# Mutating a minibinder against a Duganella immunity protein

The target was the Immunity protein 35 domain-containing protein from Duganella.

Target sequence: MIFSAAKKIAECWISVATDGQAVLDREKVVALPYGWVFFYNAPEFIADRTKIEFSLLGNVPILIERVNGELRVLGPRHEERLRELELELPEARLRMMPELPSW

Starting binder sequence: SDEAREALERAEEEIARIIRRGQGGGDLEEVLRRIIRALRRYIRFGPDPEYRELAREVLREAEEFLESGEANDPFKFRDFLRELFRRFDEILQ

This is the structural model for those sequences.
Amino acid sequence: MIFSAAKKIAECWISVATDGQAVLDREKVVALPYGWVFFYNAPEFIADRTKIEFSLLGNVPILIERVNGELRVLGPRHEERLRELELELPEARLRMMPELPSW
Amino acid sequence: SDEAREALERAEEEIARIIRRGQGGGDLEEVLRRIIRALRRYIRFGPDPEYRELAREVLREAEEFLESGEANDPFKFRDFLRELFRRFDEILQ
């Protein structure tokens, strides 16, 4: 799976999950050997972080896995969740070269 | 959550700005009203049901805090905000 496909999956999930109120935060995408972590919030807050009334406070990032396209909601401690996932993944997936986002 | 921590940082910066300018408690209460609006947005549009339930609980507490006038005390307000956002971290550990 290439980044452009993962981006479409993430955008679709975000739109459905937030009733159209959130968009991808393009500046916060994390490229990993096995996929991409996407962050999202209200466009008003992404454009102006002082507009706290627009922030979706409990939003948590999602992972789209590169090989199988699986979407995982990572929770507030996404780094711990990723470490747990990495214990389950084949070593070959952990050694892949990350695909950087392209916009 | 990263989003809750970021929002707390912005709210604390706004409170500090109000204190430095010598502005009164009406401006502090407006910061709390903006947080209340964010909580209501999450209840309506937030993707996670456990965070929606927490947001409902915290909203009731924030409204009581506003009605009591305690948000006009910047130290009580910061303590309230820190406890609020700690609960967001705790529920999703």

Every structure here was predicted and every binding outcome inferred from those predictions; nothing was measured.

## The binder's N-terminus and surrounding helices

Step 1 made the mutation S1Q at the binder's N-terminus, and it ranked worse than the starting design. S1 had donated a hydrogen bond to the backbone of target L57, whereas Q1 only grazed target F39 and H78. Serine holds its hydroxyl close to the main chain, so the longer glutamine may have been unable to make the same bond.

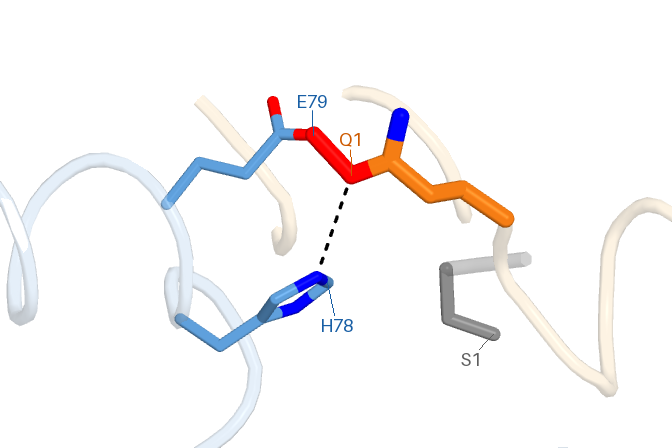
S1Q near target H78 and E79, with the old binder laid onto the new pose; the old side chain is gray, the new one orange and target residues blue. Here and below, any dashes link polar atoms that lie close in one sampled model; the discussion ignores those that don't recur across predictions.

Step 2 combined E3K in helix 1, F45N in helix 2 and F88I in helix 4, and predicted binding was far weaker. Binder E3 had formed a salt bridge with target K28 and a hydrogen bond to target N41. Binder F45 had rested against target D19 and Q21, and binder F88 had brushed target G58. The variant could not be placed reliably. A lysine facing K28 would be repelled, but that effect cannot be separated from the loss of the aromatic rings.

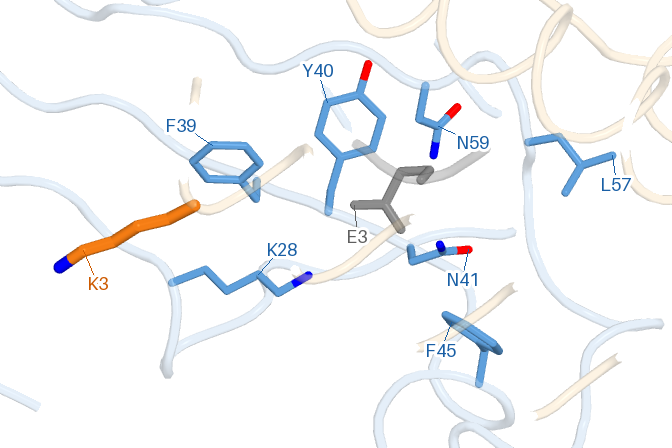
E3K laid onto the earlier pose, near target K28, N41 and N59.

Step 3 tried E14R in helix 1, which came out far behind in the prediction. Binder E14 had no consistent contact with the target, yet the variant's binding position became uncertain. Reversing a charge can disturb a helix's own electrostatics, but the contacts do not explain this result.

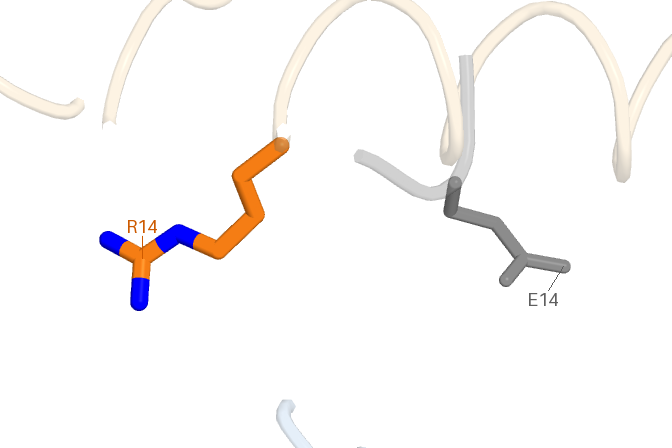
E14R laid onto the earlier pose, with no target residue close enough to draw.

With Y51K in helix 3, step 4 ranked far worse. Binder Y51 had lain against target G58, and the lysine variant gave no dependable complex. Glycine leaves the backbone exposed, and a flat ring probably covers such a surface better than a flexible, charged chain.

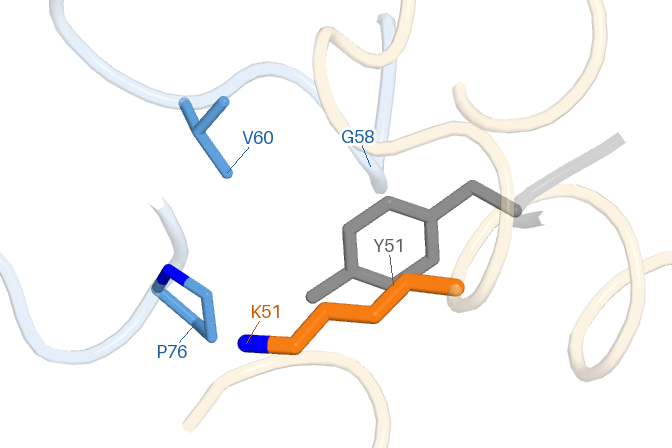
Y51K on the earlier pose, beside target G58, V60 and P76.

## The face along target R49 to G58

Step 5 brought together R34Q and Y42R in helix 2 with E57R in helix 3, and it fell far behind in the prediction. Binder R34 had made a salt bridge with target E53 and a hydrogen bond to the backbone of target T50. Binder Y42 had covered target L56 and G58, while binder E57 had no regular partner. No trustworthy arrangement emerged for the variant. Glutamine cannot keep a salt bridge, although any of the mutations could have contributed.

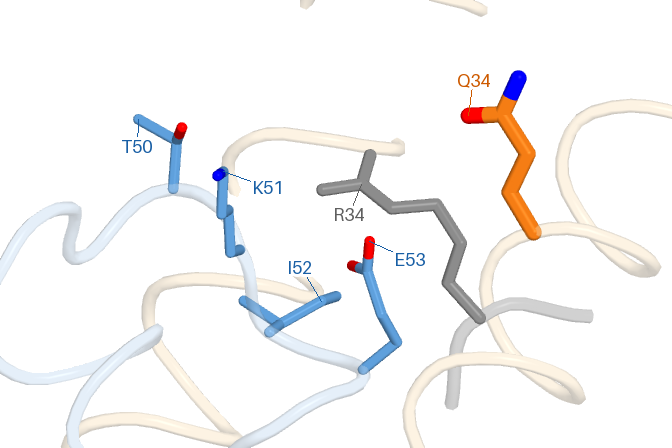
R34Q on the earlier pose, with target T50, I52 and E53.

In step 6, A11P in helix 1, Y42W in helix 2 and P47S in the following loop made predicted binding far weaker. Binder A11 had only skimmed target I52, binder Y42 had met target L56 and G58, and binder P47 had touched target A17. The new contacts could not be read with confidence. Proline inside a helix breaks backbone hydrogen bonding, which makes A11P a suspect, but a bulkier ring or a looser loop might also have mattered.

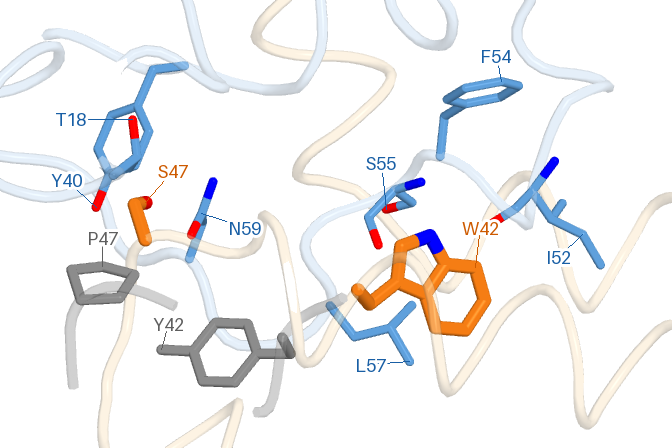
P47S and Y42W on the earlier pose, among target T18, Y40, F54 and L57.

Step 7, R10D in helix 1, ranked far worse. Binder R10 had leaned on target R49 and I52, and the variant had no well-defined binding position. An acid near R49 might look attractive, but arginine also supplies a run of nonpolar carbons. Aspartate carries its charge close to the backbone and may have been a poor neighbor for I52.

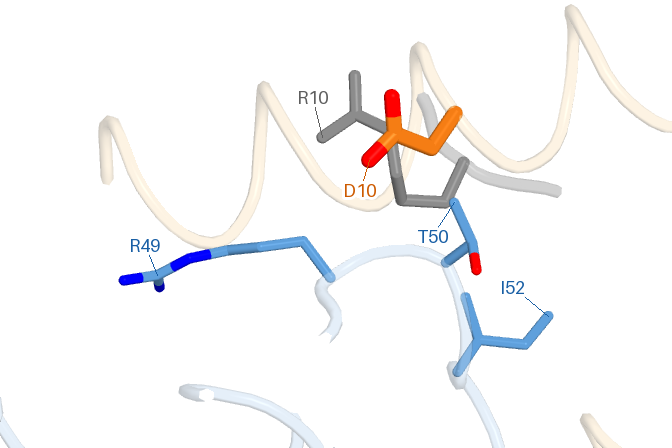
R10D with target R49, T50 and I52.

Step 8 placed F45T in helix 2, and predicted binding was much weaker. The binder's ring had lain across target D19 and Q21; with threonine, the complex was too uncertain to interpret. In this version of the binder, the broad side chain may have helped seat the end of the helix.

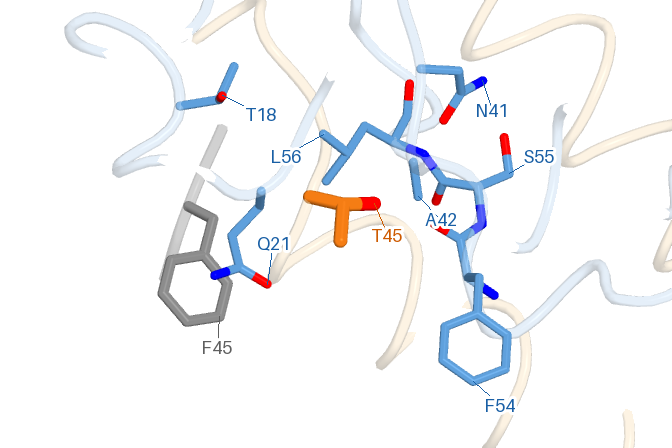
F45T on the earlier pose, near target T18, Q21 and L56.

D2T and E6I in helix 1, plus R41A in helix 2, left step 9 far behind in the prediction. Binder E6 had formed salt bridges with target K28 and R49, binder R41 had rested on target F54, and binder D2 had lightly touched target F39 and H78. The variant found no convincing position. It gave up both charge pairing and side-chain bulk, so no single loss can be blamed. The starting sequence was still the best design so far.

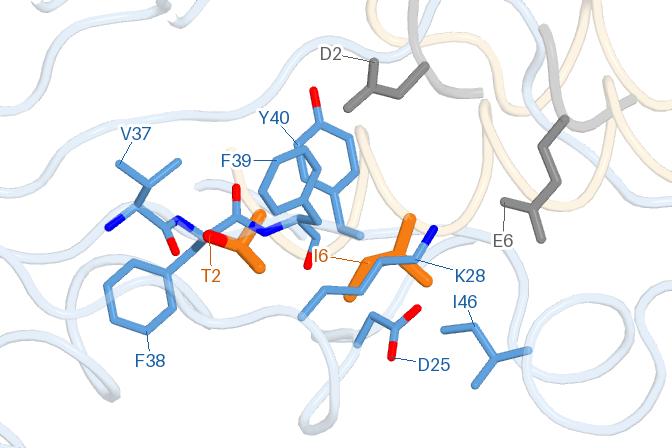
E6I and D2T on the earlier pose, near target D25, K28 and F39.

## Helix 2 and the C-terminal tail

Step 10 made Y42T in helix 2, and predicted binding was stronger. Where binder Y42 had covered target L56 and G58, T42 sat against target L57 and hydrogen-bonded to its backbone. Binder S1 and A4 lost their own hydrogen bonds to L57, with S1 switching to the backbone of target G58. Threonine offers a hydroxyl and a methyl on a short stem, which plausibly suits an exposed backbone next to a leucine side chain. Y42T was carried forward.

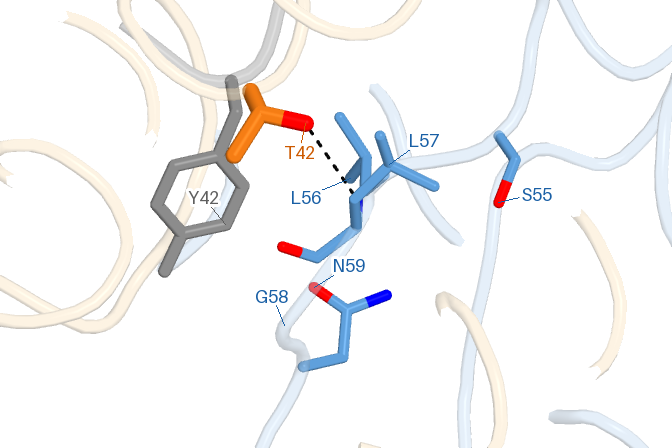
Y42T beside target L56, L57 and G58.

Step 11 introduced Q93E at the C-terminus and ranked about level with the best design so far. Binder Q93 by then only grazed target R77, and E93 made no lasting contact. The possible salt bridge did not appear, perhaps because a chain end is mobile and well solvated. The mutation was not kept.

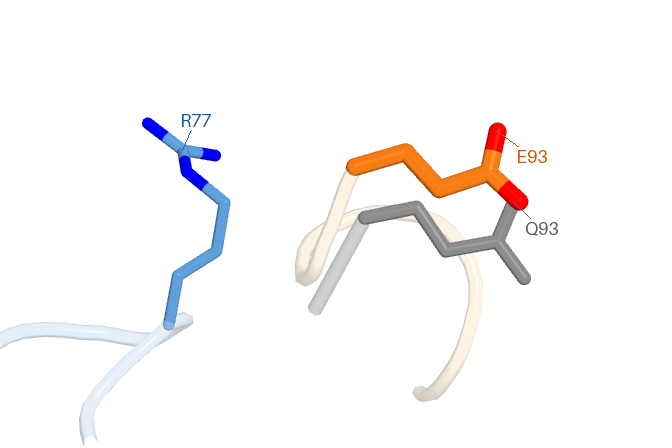
Q93E near target R77.

L39I in helix 2 put step 12 ahead in the prediction. Binder L39 had pressed against target L57, whereas I39 hardly reached it; meanwhile, binder I35 regained the contact with target I52 seen at the start. Isoleucine has the same volume as leucine but branches nearer the backbone, and it may have let the helix settle differently around L57. Less contact at one position can accompany a better overall fit. L39I joined Y42T in the best design so far.

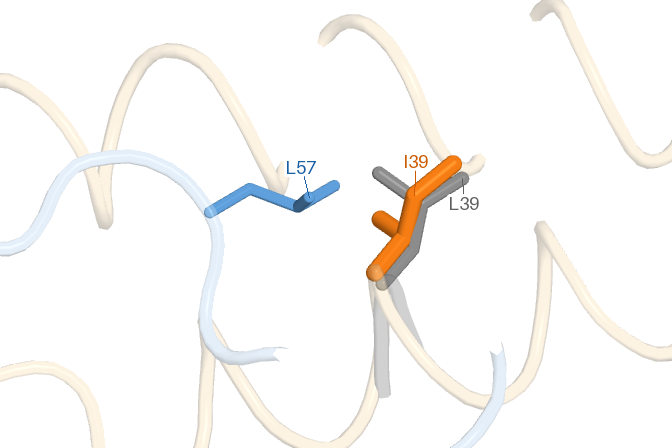
L39I next to target L57.

Step 13 tested F45N alone in helix 2, and it ranked far worse. Binder N45 still met target Q21 but lost the contact that phenylalanine had made with target D19. As with threonine, a smaller polar side chain seemed unable to replace the ring in this sequence background. The mutation was dropped.

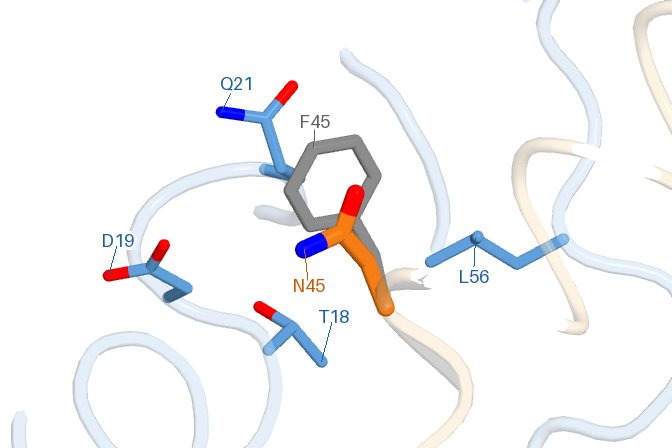
F45N with target T18, D19, Q21 and L56.

## Helix 1 and the loop after helix 2

Step 14 combined E6R in helix 1, R37K in helix 2 and D48F in the loop, giving weaker predicted binding. The salt bridges from binder E6 disappeared, and R6 put a positive charge beside target K28 and R49. Binder K37 made fuller contact with target E53, and binder F48 extended beyond target V60 to W13 and V73. Elsewhere, binder E3 gained a hydrogen bond to target N41, but binder F45, P47 and Y51 lost touch with target D19, Y40 and P76, respectively. Charge repulsion and displacement by the new ring are both plausible causes. None of these mutations was kept.

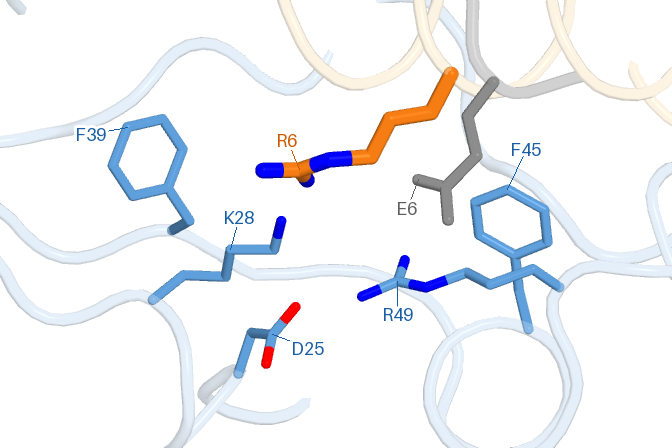
E6R near target K28, F45 and R49.

Step 15 made R10V in helix 1, F45N in helix 2 and L92S in helix 4, and it ranked better. Binder R10 had touched target R49 and I52, whereas V10 nestled against target T50 and I52. Binder N45 again kept target Q21 without D19, and binder S92 brushed target P76 and R77 where leucine had brushed only R77. Binder E3 picked up target L56, while binder R34 and I35 let go of target I52.

Valine removed a positive charge near R49 while keeping a nonpolar surface for I52, something aspartate could not offer. That is a reasonable explanation, but R10V was never tested alone. Since F45N by itself had ranked far worse, its partners apparently either outweighed its cost or changed what that position needed. All three mutations were carried forward.

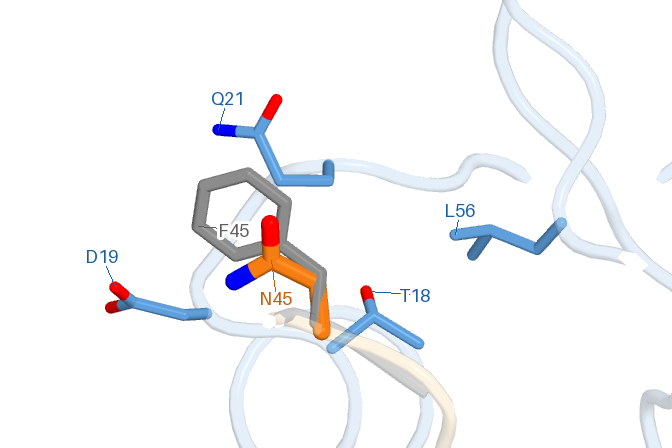
F45N beside target T18, D19, Q21 and L56.

Step 16 tried A38S in helix 2, P47V in the loop and P74A in helix 4, with predicted binding essentially unchanged. Binder A38 had fitted against target E53 and L57; S38 stayed on E53 and made hydrogen bonds with the target backbone at E53 and S55. Binder V47 kept target Y40 but exchanged T18 and N59 for W13, and binder D48 gained target P76. Binder position 74 had no steady contact either way. New hydrogen bonds must repay the cost of displacing water, so gains and losses may have cancelled. The mutations were left out.

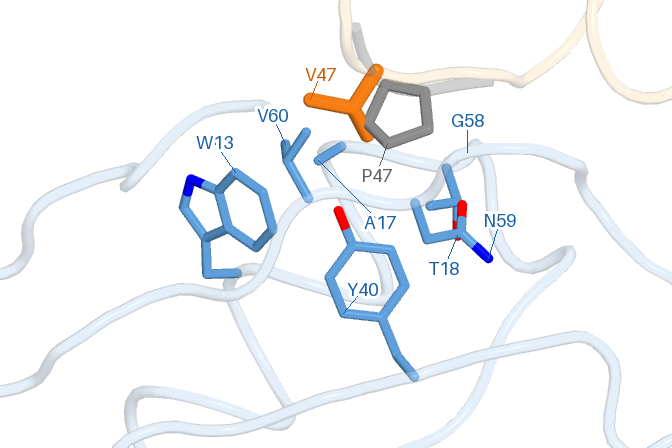
P47V among target W13, T18, Y40 and N59.

In step 17, E6A in helix 1 came out about even in the prediction. Binder E6 had paired with target K28 and R49 and rested on target F45, while A6 retained only a slight touch on that ring. Those salt bridges apparently added little, as is common where water competes for the charges. Glutamate stayed in place.

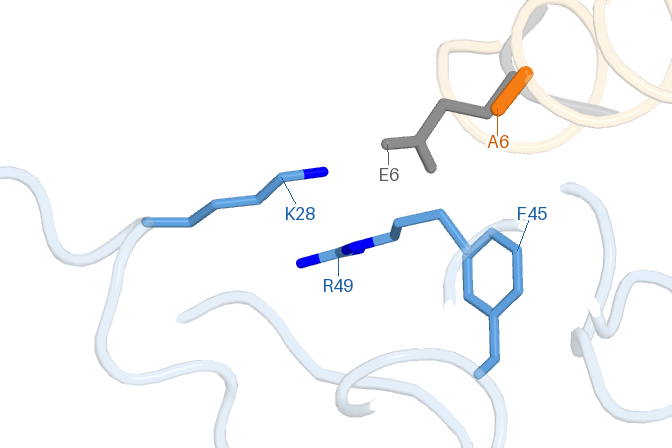
E6A with target K28, F45 and R49.

## The interface as a whole

The best design overall came from step 15. It carried R10V, L39I, Y42T, F45N and L92S, ranked far better than the start, and had a confidently predicted interface.

Final binder sequence: SDEAREALEVAEEEIARIIRRGQGGGDLEEVLRRIIRAIRRTIRNGPDPEYRELAREVLREAEEFLESGEANDPFKFRDFLRELFRRFDEISQ

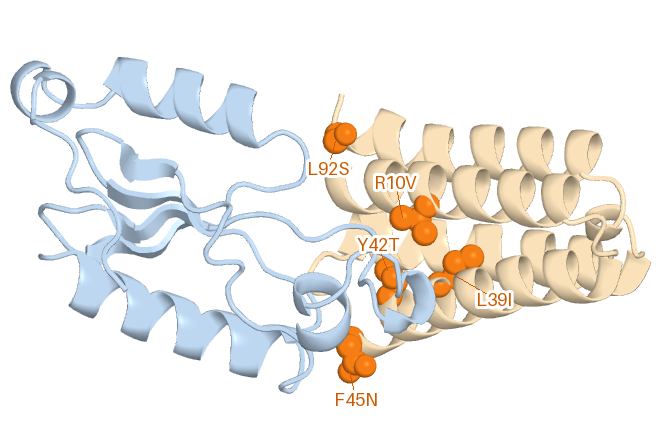
The final complex, with the target pale blue, the binder pale orange and side chains that differ from the start as orange spheres.

The predictions favored a binder built around target L57, which was met by binder E3, A38, T42, F85 and F88. The clearest preferences, each tested alone, were threonine at binder position 42, able to hydrogen-bond to the target backbone, and isoleucine over leucine at 39. Nearby, they favored the aromatic binder Y51 against target G58, V60 and P76.

Along target T50 to F54, the favored design used nonpolar V10 against target I52, R34 for a salt bridge to target E53 and a hydrogen bond to T50, and R41 against target F54. Those roles rest on modelled contacts and grouped mutations. Binder position 6 accepted either glutamate or alanine, and an acid at 93 brought no gain.

On the binder, the predictions argued against aspartate at 10, lysine at 51, glutamine at 1 and, for unclear reasons, arginine at 14. Less directly, they disfavored positive charges at 3 and 6, facing target K28, and proline within helix 1. At binder position 45 they preferred phenylalanine to small polar replacements made alone; asparagine came out ahead only together with R10V and L92S.